# Substitutions in a minibinder against a HeH/LEM domain-containing protein

The binder covered a patch made of a short strand, the loop that follows it and one side of a nearby helix. This surface, on a HeH/LEM domain-containing protein from Burkholderiales, offered exposed backbone for hydrogen bonding alongside hydrophobic and charged side chains.

Target sequence, possibly one domain of the protein: MAKLIKAFKGVMDGDIYPTTFEVGDECPPELEAGALELGALGDETLAPEDMTAAQIKAALEAKGIEYKASASKAELVELLAGAGE

Starting minibinder, 94 residues: SMYMFIRRARRIVRALEILLEGDPNLDLRSIVRAIHKSMKQLLKVASPSVRDIIREAIRTVEELLREPDLRSPPSRRIIRRIVRLVEEIIRILQ

A model of the two together, with the target as the first chain:
């Protein structure tokens, strides 16, 4: 599911030597933690629906987008999704 | 066979050398995990002459797994210690 945004090498289960993965390749699940740590999986792999309300609010504030204190998570997701255009 | 055991030990040395090179795009922990597993498998079939050295190497790999930064000078010293232990295993069996 997660796609690489940066070339990445890791050792798959059953191997002892690294395998090279390229930009756009699917990251093997056993290597996702390492790929994330190396910055090979971008923040764009986290969909707004999978973010907490607090994370969405922080993202909106970083973009300078105003939101109501009473906004529901659904409303916050919609605001952030529109801003990605 | 003794030949296959030594070959497997040499592959572990090569993996440790790759780890020391420290490629910034390489998940170093995935290599350390693979080495740990390979050493445990070697222990299962090891002759008595090298069993204690393999156990020490496994403990040293476990120490490395606890290091927060596998590229740090302390981690590199641990890796070199593992290399020396595995090379000693090979030397004894040749």
């Amino acid at each position: 599911m997660a796609k690489l945004i940066k070339a990445f090498k890791g050792v798959m289960d059953g191997d002892i030597y690294p395998t090279t993965f390229e930009v756009g390749d699917e990251c093997p699940p056993e290597l996702e933690a390492g790929a994330l740590e190396l910055g090979a999986l971008g923040d764009e792999t986290l969909a707004p629906e999978d973010m907490t309300a607090a994370q969405i609010k922080a993202a909106l504030e970083a973009k300078g987008i105003e939101y109501k204190a009473s906004a529901s998570k659904a409303e916050l997701v919609e605001l952030l999704a529109g801003a990605g255009e | 066979s003794m030949y296959m055991f030594i070959r497997r030990a040499r592959r572990i040395v090569r993996a440790l050398e790759i780890l020391l090179e420290g490629d910034p795009n390489l998940d170093l922990r995935s290599i350390v995990r693979a080495i740990h597993k390979s050493m445990k498998q070697l222990l299962k079939v090891a002759s008595p002459s090298v069993r204690d050295i393999i156990r020490e190497a496994i403990r040293t790999v476990e120490e490395l797994l606890r290091e927060p930064d596998l590229r740090s000078p302390p981690s590199r010293r641990i890796i070199r210690r593992i290399v020396r232990l595995v090379e000693e295993i090979i030397r004894i069996l040749q």

All structures and changes in binding described here were computed, not measured. Target residues are always marked as such; all others belong to the binder.

At the start, R11, R14, A15 and I18 on helix 1 lay against the loop carrying target I16, Y17 and P18. The binder's own loop, from D23 to D27, ran alongside target K9. On helix 2, S30 and I31 met target V11, and A34 met target I16. Each variant was built on the best design so far, called the template.

## 1. I31A+V45T

Put simply, I31A+V45T made this binder stick more tightly in the prediction. On helix 2, I31 had rested against target V11, which the shorter alanine only grazed. A34 lost its contact with target I16, while K37 gained a salt bridge to target D13. Position 45 had no lasting contact before or after. Removing bulk may have let the helix settle differently, although neither substitution was tested alone. This variant became the template.

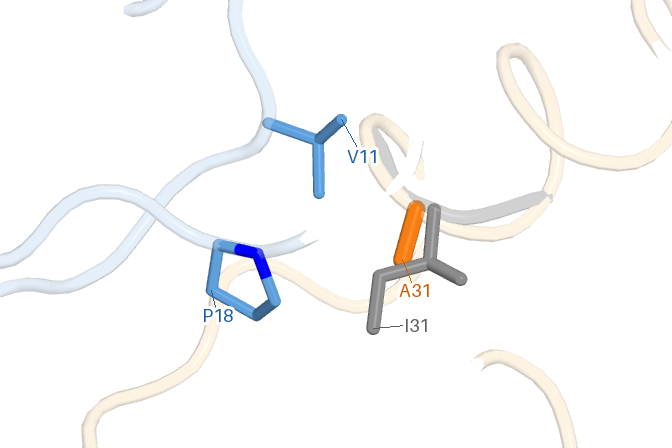
I31A beside target V11 and P18, with the old side chain gray, the new one orange and target residues blue. Only one of the repeated predictions is pictured each time, with dashes for its possible hydrogen bonds; the discussion ignores those that don't recur across predictions.

## 2. D52N+I54V

With D52N+I54V, the modelled complex stayed about as stable as before. These helix 3 positions made no regular contact with the target in either form, which probably explains why losing a charge and a little bulk mattered so little. The template was kept.

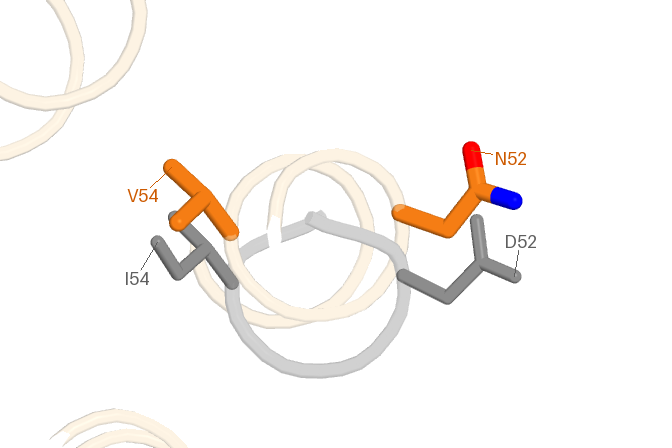
D52N+I54V, with no target residue near enough to draw.

## 3. A15L+I18Q+S30L+A31H

When A15L+I18Q+S30L+A31H was introduced, the predicted complex was far weaker. The variant could not be placed reliably, so its contacts were unknown. In the template, A15 and I18 had made nonpolar contacts around target Y17, and S30 had hydrogen-bonded to the backbone of target V11. Leucine has no hydroxyl to offer, and larger side chains at 15, 30 and 31 may have crowded the interface.

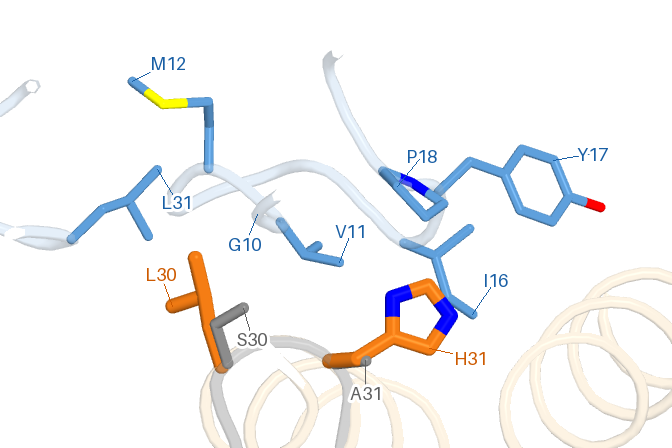
S30L+A31H overlaid on the template's pose, with target G10, V11, M12, I16, Y17, P18 and L31.

## 4. S38R+E67Q

For predicted binding, S38R+E67Q was essentially inconsequential. S38 on helix 2 had only brushed target I16, whereas arginine lay against it and hydrogen-bonded to the backbone of target G14. Loop position 67 stayed out of steady contact. Added contacts need not pay: the cost of ordering a long, flexible side chain may have offset them. Neither substitution was carried forward.

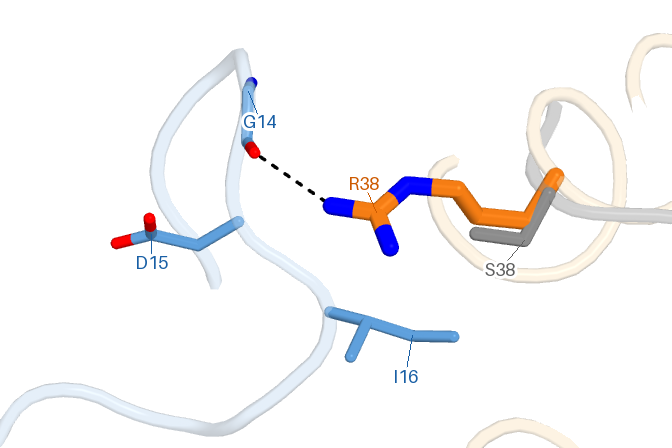
S38R with target G14, D15 and I16.

## 5. I12A+S30L

Once I12A+S30L was made, the computed interaction was severely undermined. Position 12 on helix 1 touched target I16 lightly both before and after. At position 30, leucine lost the hydrogen bond to target V11 and only skimmed target V11 and L31, while D27 came away from target G34. The contacts suggested S30L as the likelier cause, without isolating it.

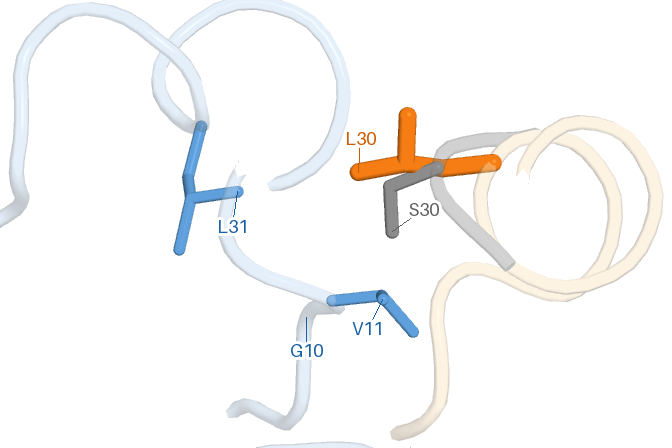
S30L with target G10, V11 and L31.

## 6. D23G+N25V+S30D+R71K

Binding after D23G+N25V+S30D+R71K was predicted to be much weaker, and no dependable arrangement emerged. Glycine removed the carboxylate that had formed a salt bridge with target K9, and valine may have strained the loop where N25 had paired with that residue's backbone. Aspartate at 30, unlike serine, normally cannot donate a side-chain hydrogen bond. Loop residue R71 had only just reached target L38.

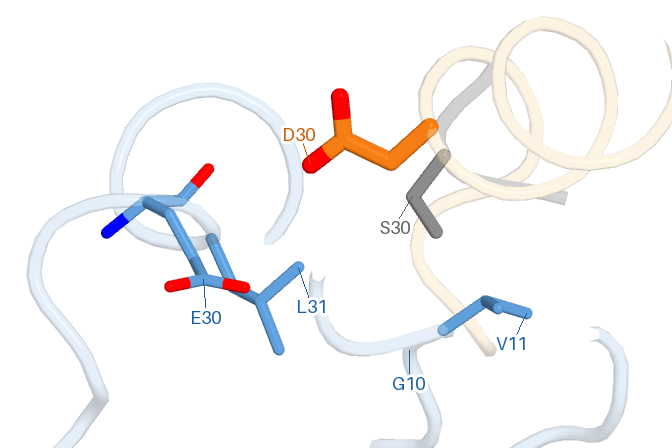
S30D overlaid on the template's pose, with target G10, V11, E30 and L31.

## 7. R14Y+P24A+N25H+I35Q

R14Y+P24A+N25H+I35Q made the modelled binder stick far less tightly. Locally, little looked amiss. Y14 still lay against target Y17, and A24 still grazed target L38. H25 kept the backbone pairing with target K9 and added packing and a hydrogen bond to target A7, while Q35 on helix 2 bonded to the backbone of target I16.

The losses lay along helix 1: R11 gave up its hydrogen bond to target Y17, I18 its packing there, and A15 its packing against target I16. The new contacts may have come at the price of unseating that helix.

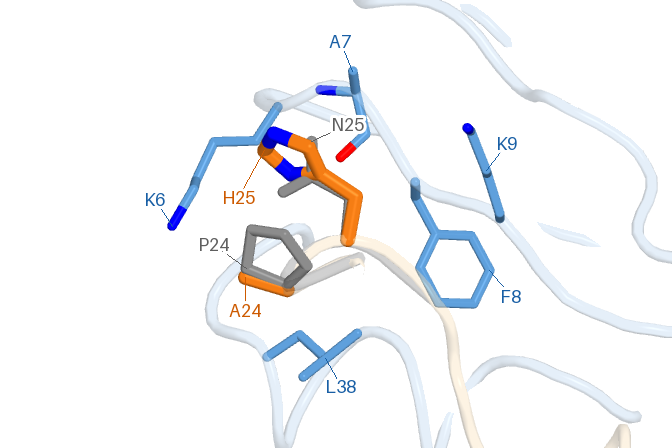
P24A+N25H with target K6, A7, F8, K9 and L38.

## 8. R11Y+A15I+S30T+K37W

For computed binding, R11Y+A15I+S30T+K37W was very harmful, leaving the binder's position uncertain. R11 and A15 had held target Y17, and K37 had paired with target D13. Threonine retained a hydroxyl at 30 but added a methyl group near target V11. Branching at 15 and 30 may have fitted poorly, though the aromatic replacements could also have contributed.

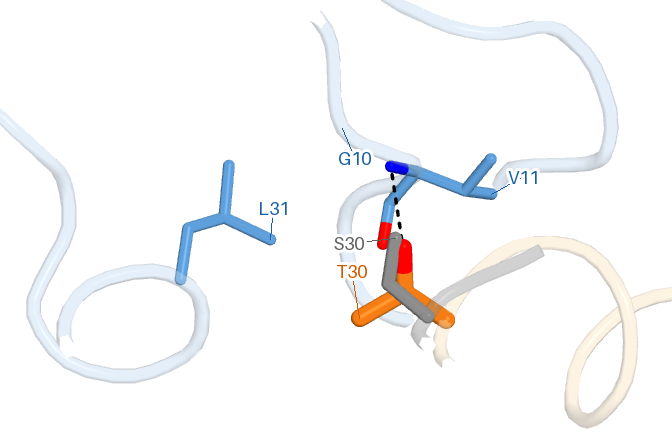
S30T with target G10, V11 and L31.

## 9. R11M+I18E+N25W+D27L

Owing to R11M+I18E+N25W+D27L, the predicted complex weakened greatly and had no trustworthy geometry. Glutamate put a charge where I18 had covered the rings of target Y17 and P18, and methionine replaced the arginine that also lay on that tyrosine. N25 and D27 had bonded to target K9 through their backbones. Such bonds still depend on loop shape, which large hydrophobic replacements may have altered.

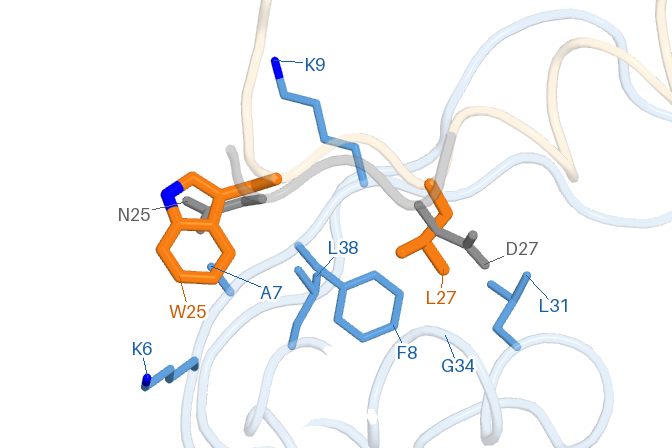
N25W+D27L with target K6, A7, F8, K9, L31, G34 and L38.

## 10. A34K+K37Y

When A34K+K37Y was introduced on helix 2, the computed complex was far weaker, with no clear docking position. In the template, A34 had sat against target V11, perhaps leaving little room for lysine. Tyrosine at 37 could not reproduce the salt bridge to target D13. This variant could not separate those effects.

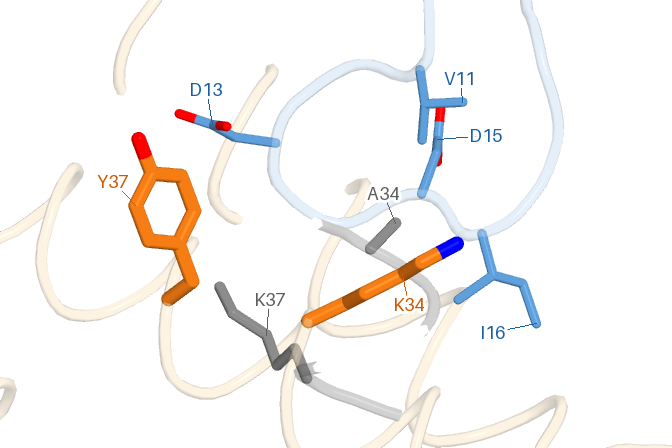
A34K+K37Y with target V11, D13, D15 and I16.

## 11. R11L+A15L+I18E+S30D

Once R11L+A15L+I18E+S30D was made, the predicted interaction was badly undermined, and new contacts could not be assigned. The substitutions reshaped the helix 1 surface around target Y17 and removed the serine bonded to target V11. Burying carboxylates at 18 and 30 would probably have been costly, because charged groups give up water reluctantly.

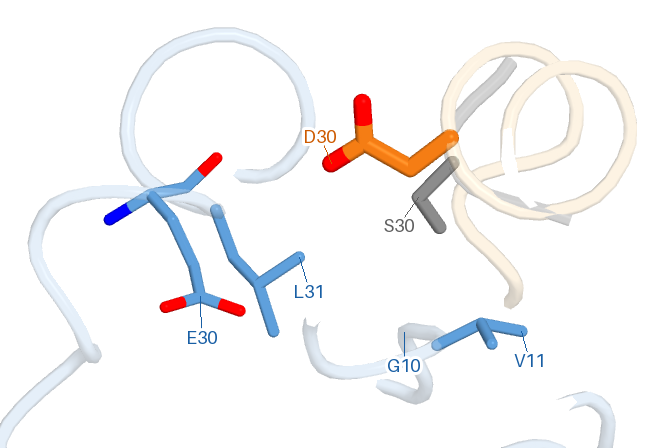
S30D overlaid on the template's pose, near target G10, V11, E30 and L31.

## 12. P24I+L26V+S30N+A31R

Binding after P24I+L26V+S30N+A31R was expected to be much weaker, and the placement was unreliable. P24 had scarcely met target L38 but may have stiffened the loop, while valine shortened the side chain that had reached target K9 and P18. Asparagine and arginine both added bulk near target V11, where S30 and A31 had taken up little space.

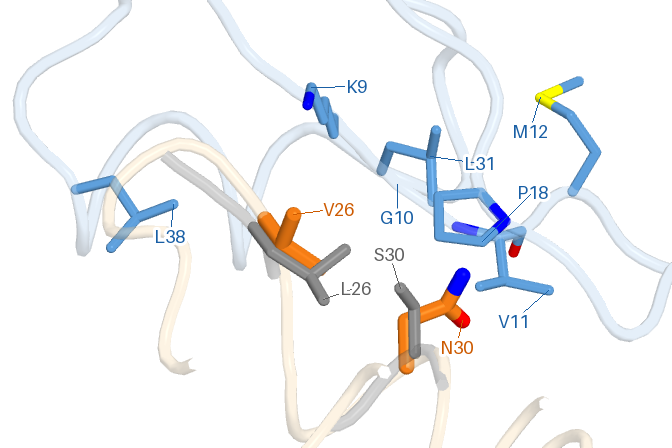
L26V+S30N overlaid on the template's pose, with target K9, G10, V11, M12, P18, L31 and L38.

## 13. R14E+L26F+D27N+A34P

Put simply, R14E+L26F+D27N+A34P made the binder stick far less tightly in the prediction, with no settled orientation. Each replaced residue had made packing contacts: R14 with target Y17, L26 with target K9 and P18, D27 with target F8 and G34, and A34 with target V11. Proline lacks a backbone amide hydrogen, so it may also have distorted helix 2.

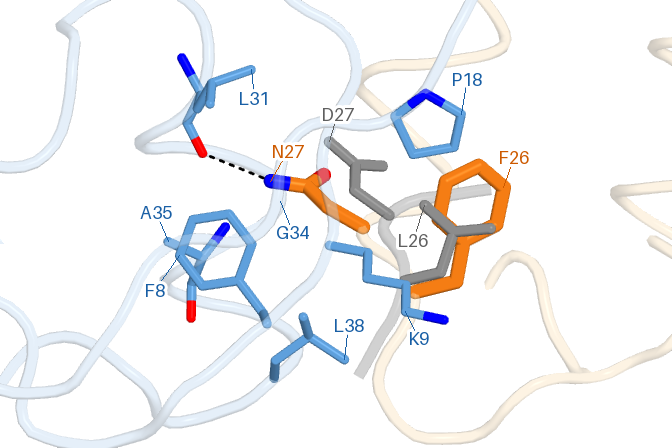
L26F+D27N with target F8, K9, P18, L31, G34, A35 and L38.

## 14. R8N+A34G+K37E+E63Q

For predicted binding, R8N+A34G+K37E+E63Q was beneficial. Position 34 exchanged packing against target V11 for a light touch on target D15 and I16, and position 37 lost its salt bridge to target D13. Positions 8 and 63, on helices 1 and 3, had no persistent contact either way.

These local changes did not explain the gain. Glycine may have allowed a closer approach, since I12 and S38 now rested against target I16, but no substitution could be credited alone. This variant became the template.

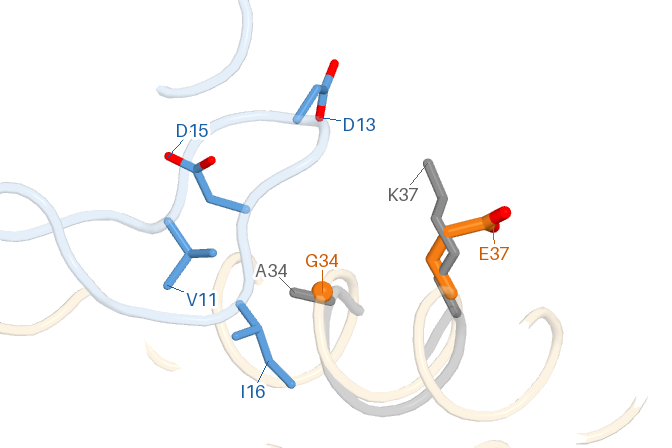
A34G+K37E with target V11, D13, D15 and I16.

## 15. R11P+I12T+R14E+L26R

Owing to R11P+I12T+R14E+L26R, the modelled complex weakened sharply and its geometry became uncertain. R11 and R14 had lain against target Y17, and I12 against target I16. Proline risked disrupting helix 1, and threonine offered less nonpolar surface. Arginine at 26 may also have been repelled by target K9, which leucine had contacted.

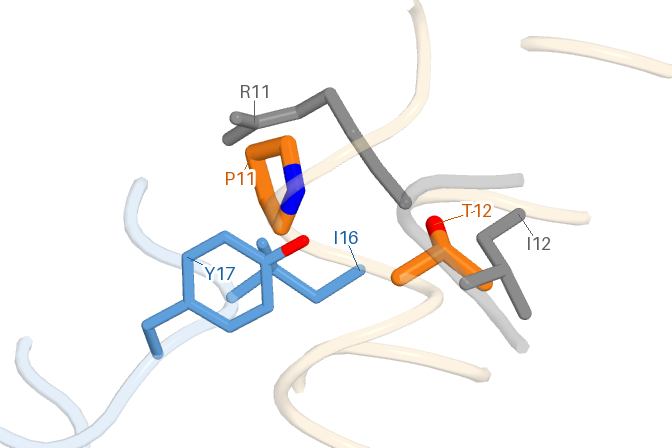
R11P+I12T overlaid on the template's pose, with target I16 and Y17.

## 16. R11E+A15V+I18V+D27Q

When R11E+A15V+I18V+D27Q was introduced, the predicted complex was far weaker and could not be positioned with confidence. Around target Y17, the variant reversed a charge, enlarged position 15 and shortened position 18. Glutamine also lengthened the side chain beside target F8 and G34. The valines preserved hydrophobic character, but perhaps not the fit.

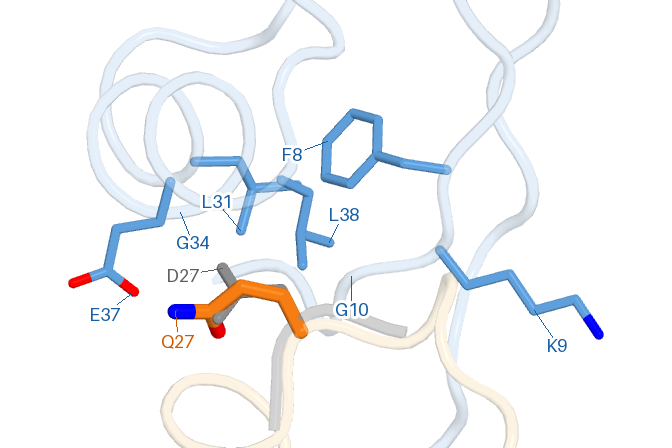
D27Q with target F8, K9, G10, L31, G34, E37 and L38.

## 17. I12R+A15T+N25R+R33A

Once I12R+A15T+N25R+R33A was made, the computed interaction was greatly undermined, leaving no reliable picture of the contacts. I12 and A15 had given target I16 nonpolar neighbours, a role that probably suited arginine and threonine poorly. N25 had paired with the backbone of target K9, whereas R33 on helix 2 had merely skimmed target E30 and L31.

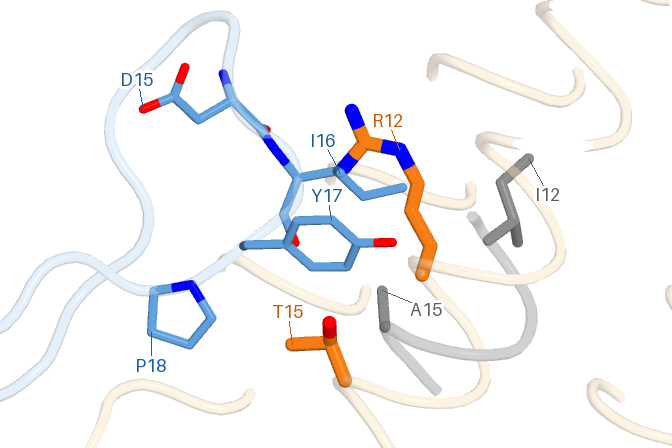
I12R+A15T overlaid on the template's pose, with target D15, I16, Y17 and P18.

## 18. S30A+G34K

Binding after S30A+G34K was predicted to be far weaker. K34 lay against target V11 and D13, hydrogen-bonding to the backbone of the former and forming a salt bridge with the latter. However, A30 lost serine's hydrogen bond and packing with target V11, and D27 left target G34. The missing hydroxyl, the lysine's bulk or both may have outweighed the new contacts.

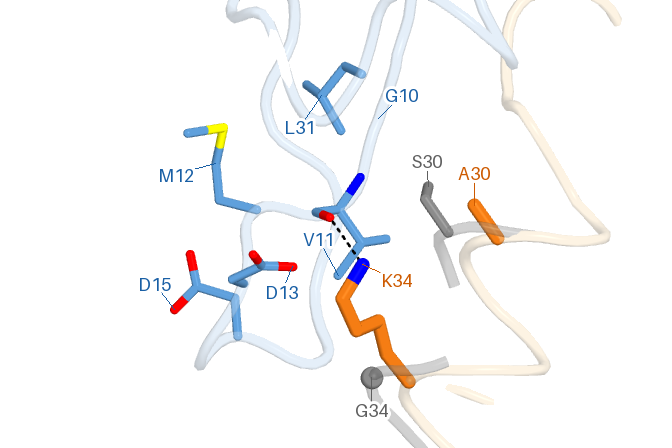
S30A+G34K with target G10, V11, M12, D13, D15 and L31.

## What this target wants from a binder

The best design was variant 14, which carried R8N+I31A+A34G+K37E+V45T+E63Q and was predicted to bind far better than the start.

Final sequence: SMYMFIRNARRIVRALEILLEGDPNLDLRSAVRGIHESMKQLLKTASPSVRDIIREAIRTVEQLLREPDLRSPPSRRIIRRIVRLVEEIIRILQ

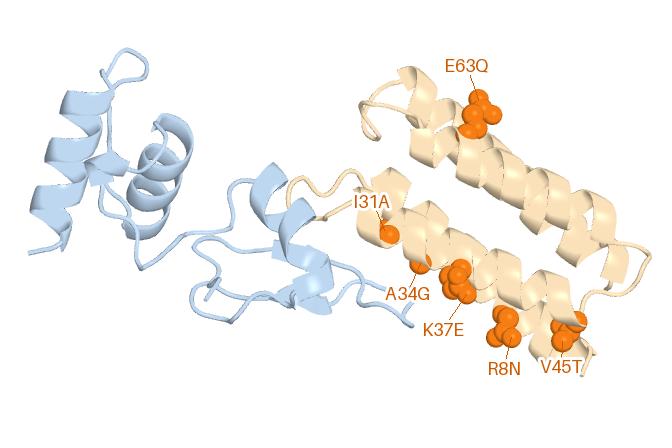
The whole final complex, with the target pale blue, the binder pale orange and side chains that differ from the start as orange spheres.

On helix 1, the predictions favored a close-fitting cover for target I16, Y17 and P18: isoleucines at 12 and 18, a small alanine at 15, and long arginines at 11 and 14. In the loop, they favored an acidic D23 beside target K9, a hydrophobic L26, and short polar residues at 25 and 27 whose backbones paired with the target strand.

On helix 2, they favored serine at 30, apparently for both its hydroxyl and its small size, with alanine at 31 and glycine at 34. Every variant that replaced S30 fared far worse, although each carried other substitutions too. Serine was enough at 38, and the salt bridge from 37 to target D13 was dispensable.

Because substitutions always came in groups, these preferences remain inferences. Together, the predictions argued against bulk at 15, 30, 31 and 34, charge at 12, 18 and 26, proline within the contacting helices, and new contacts gained at the expense of those with the target's V11 backbone or Y17.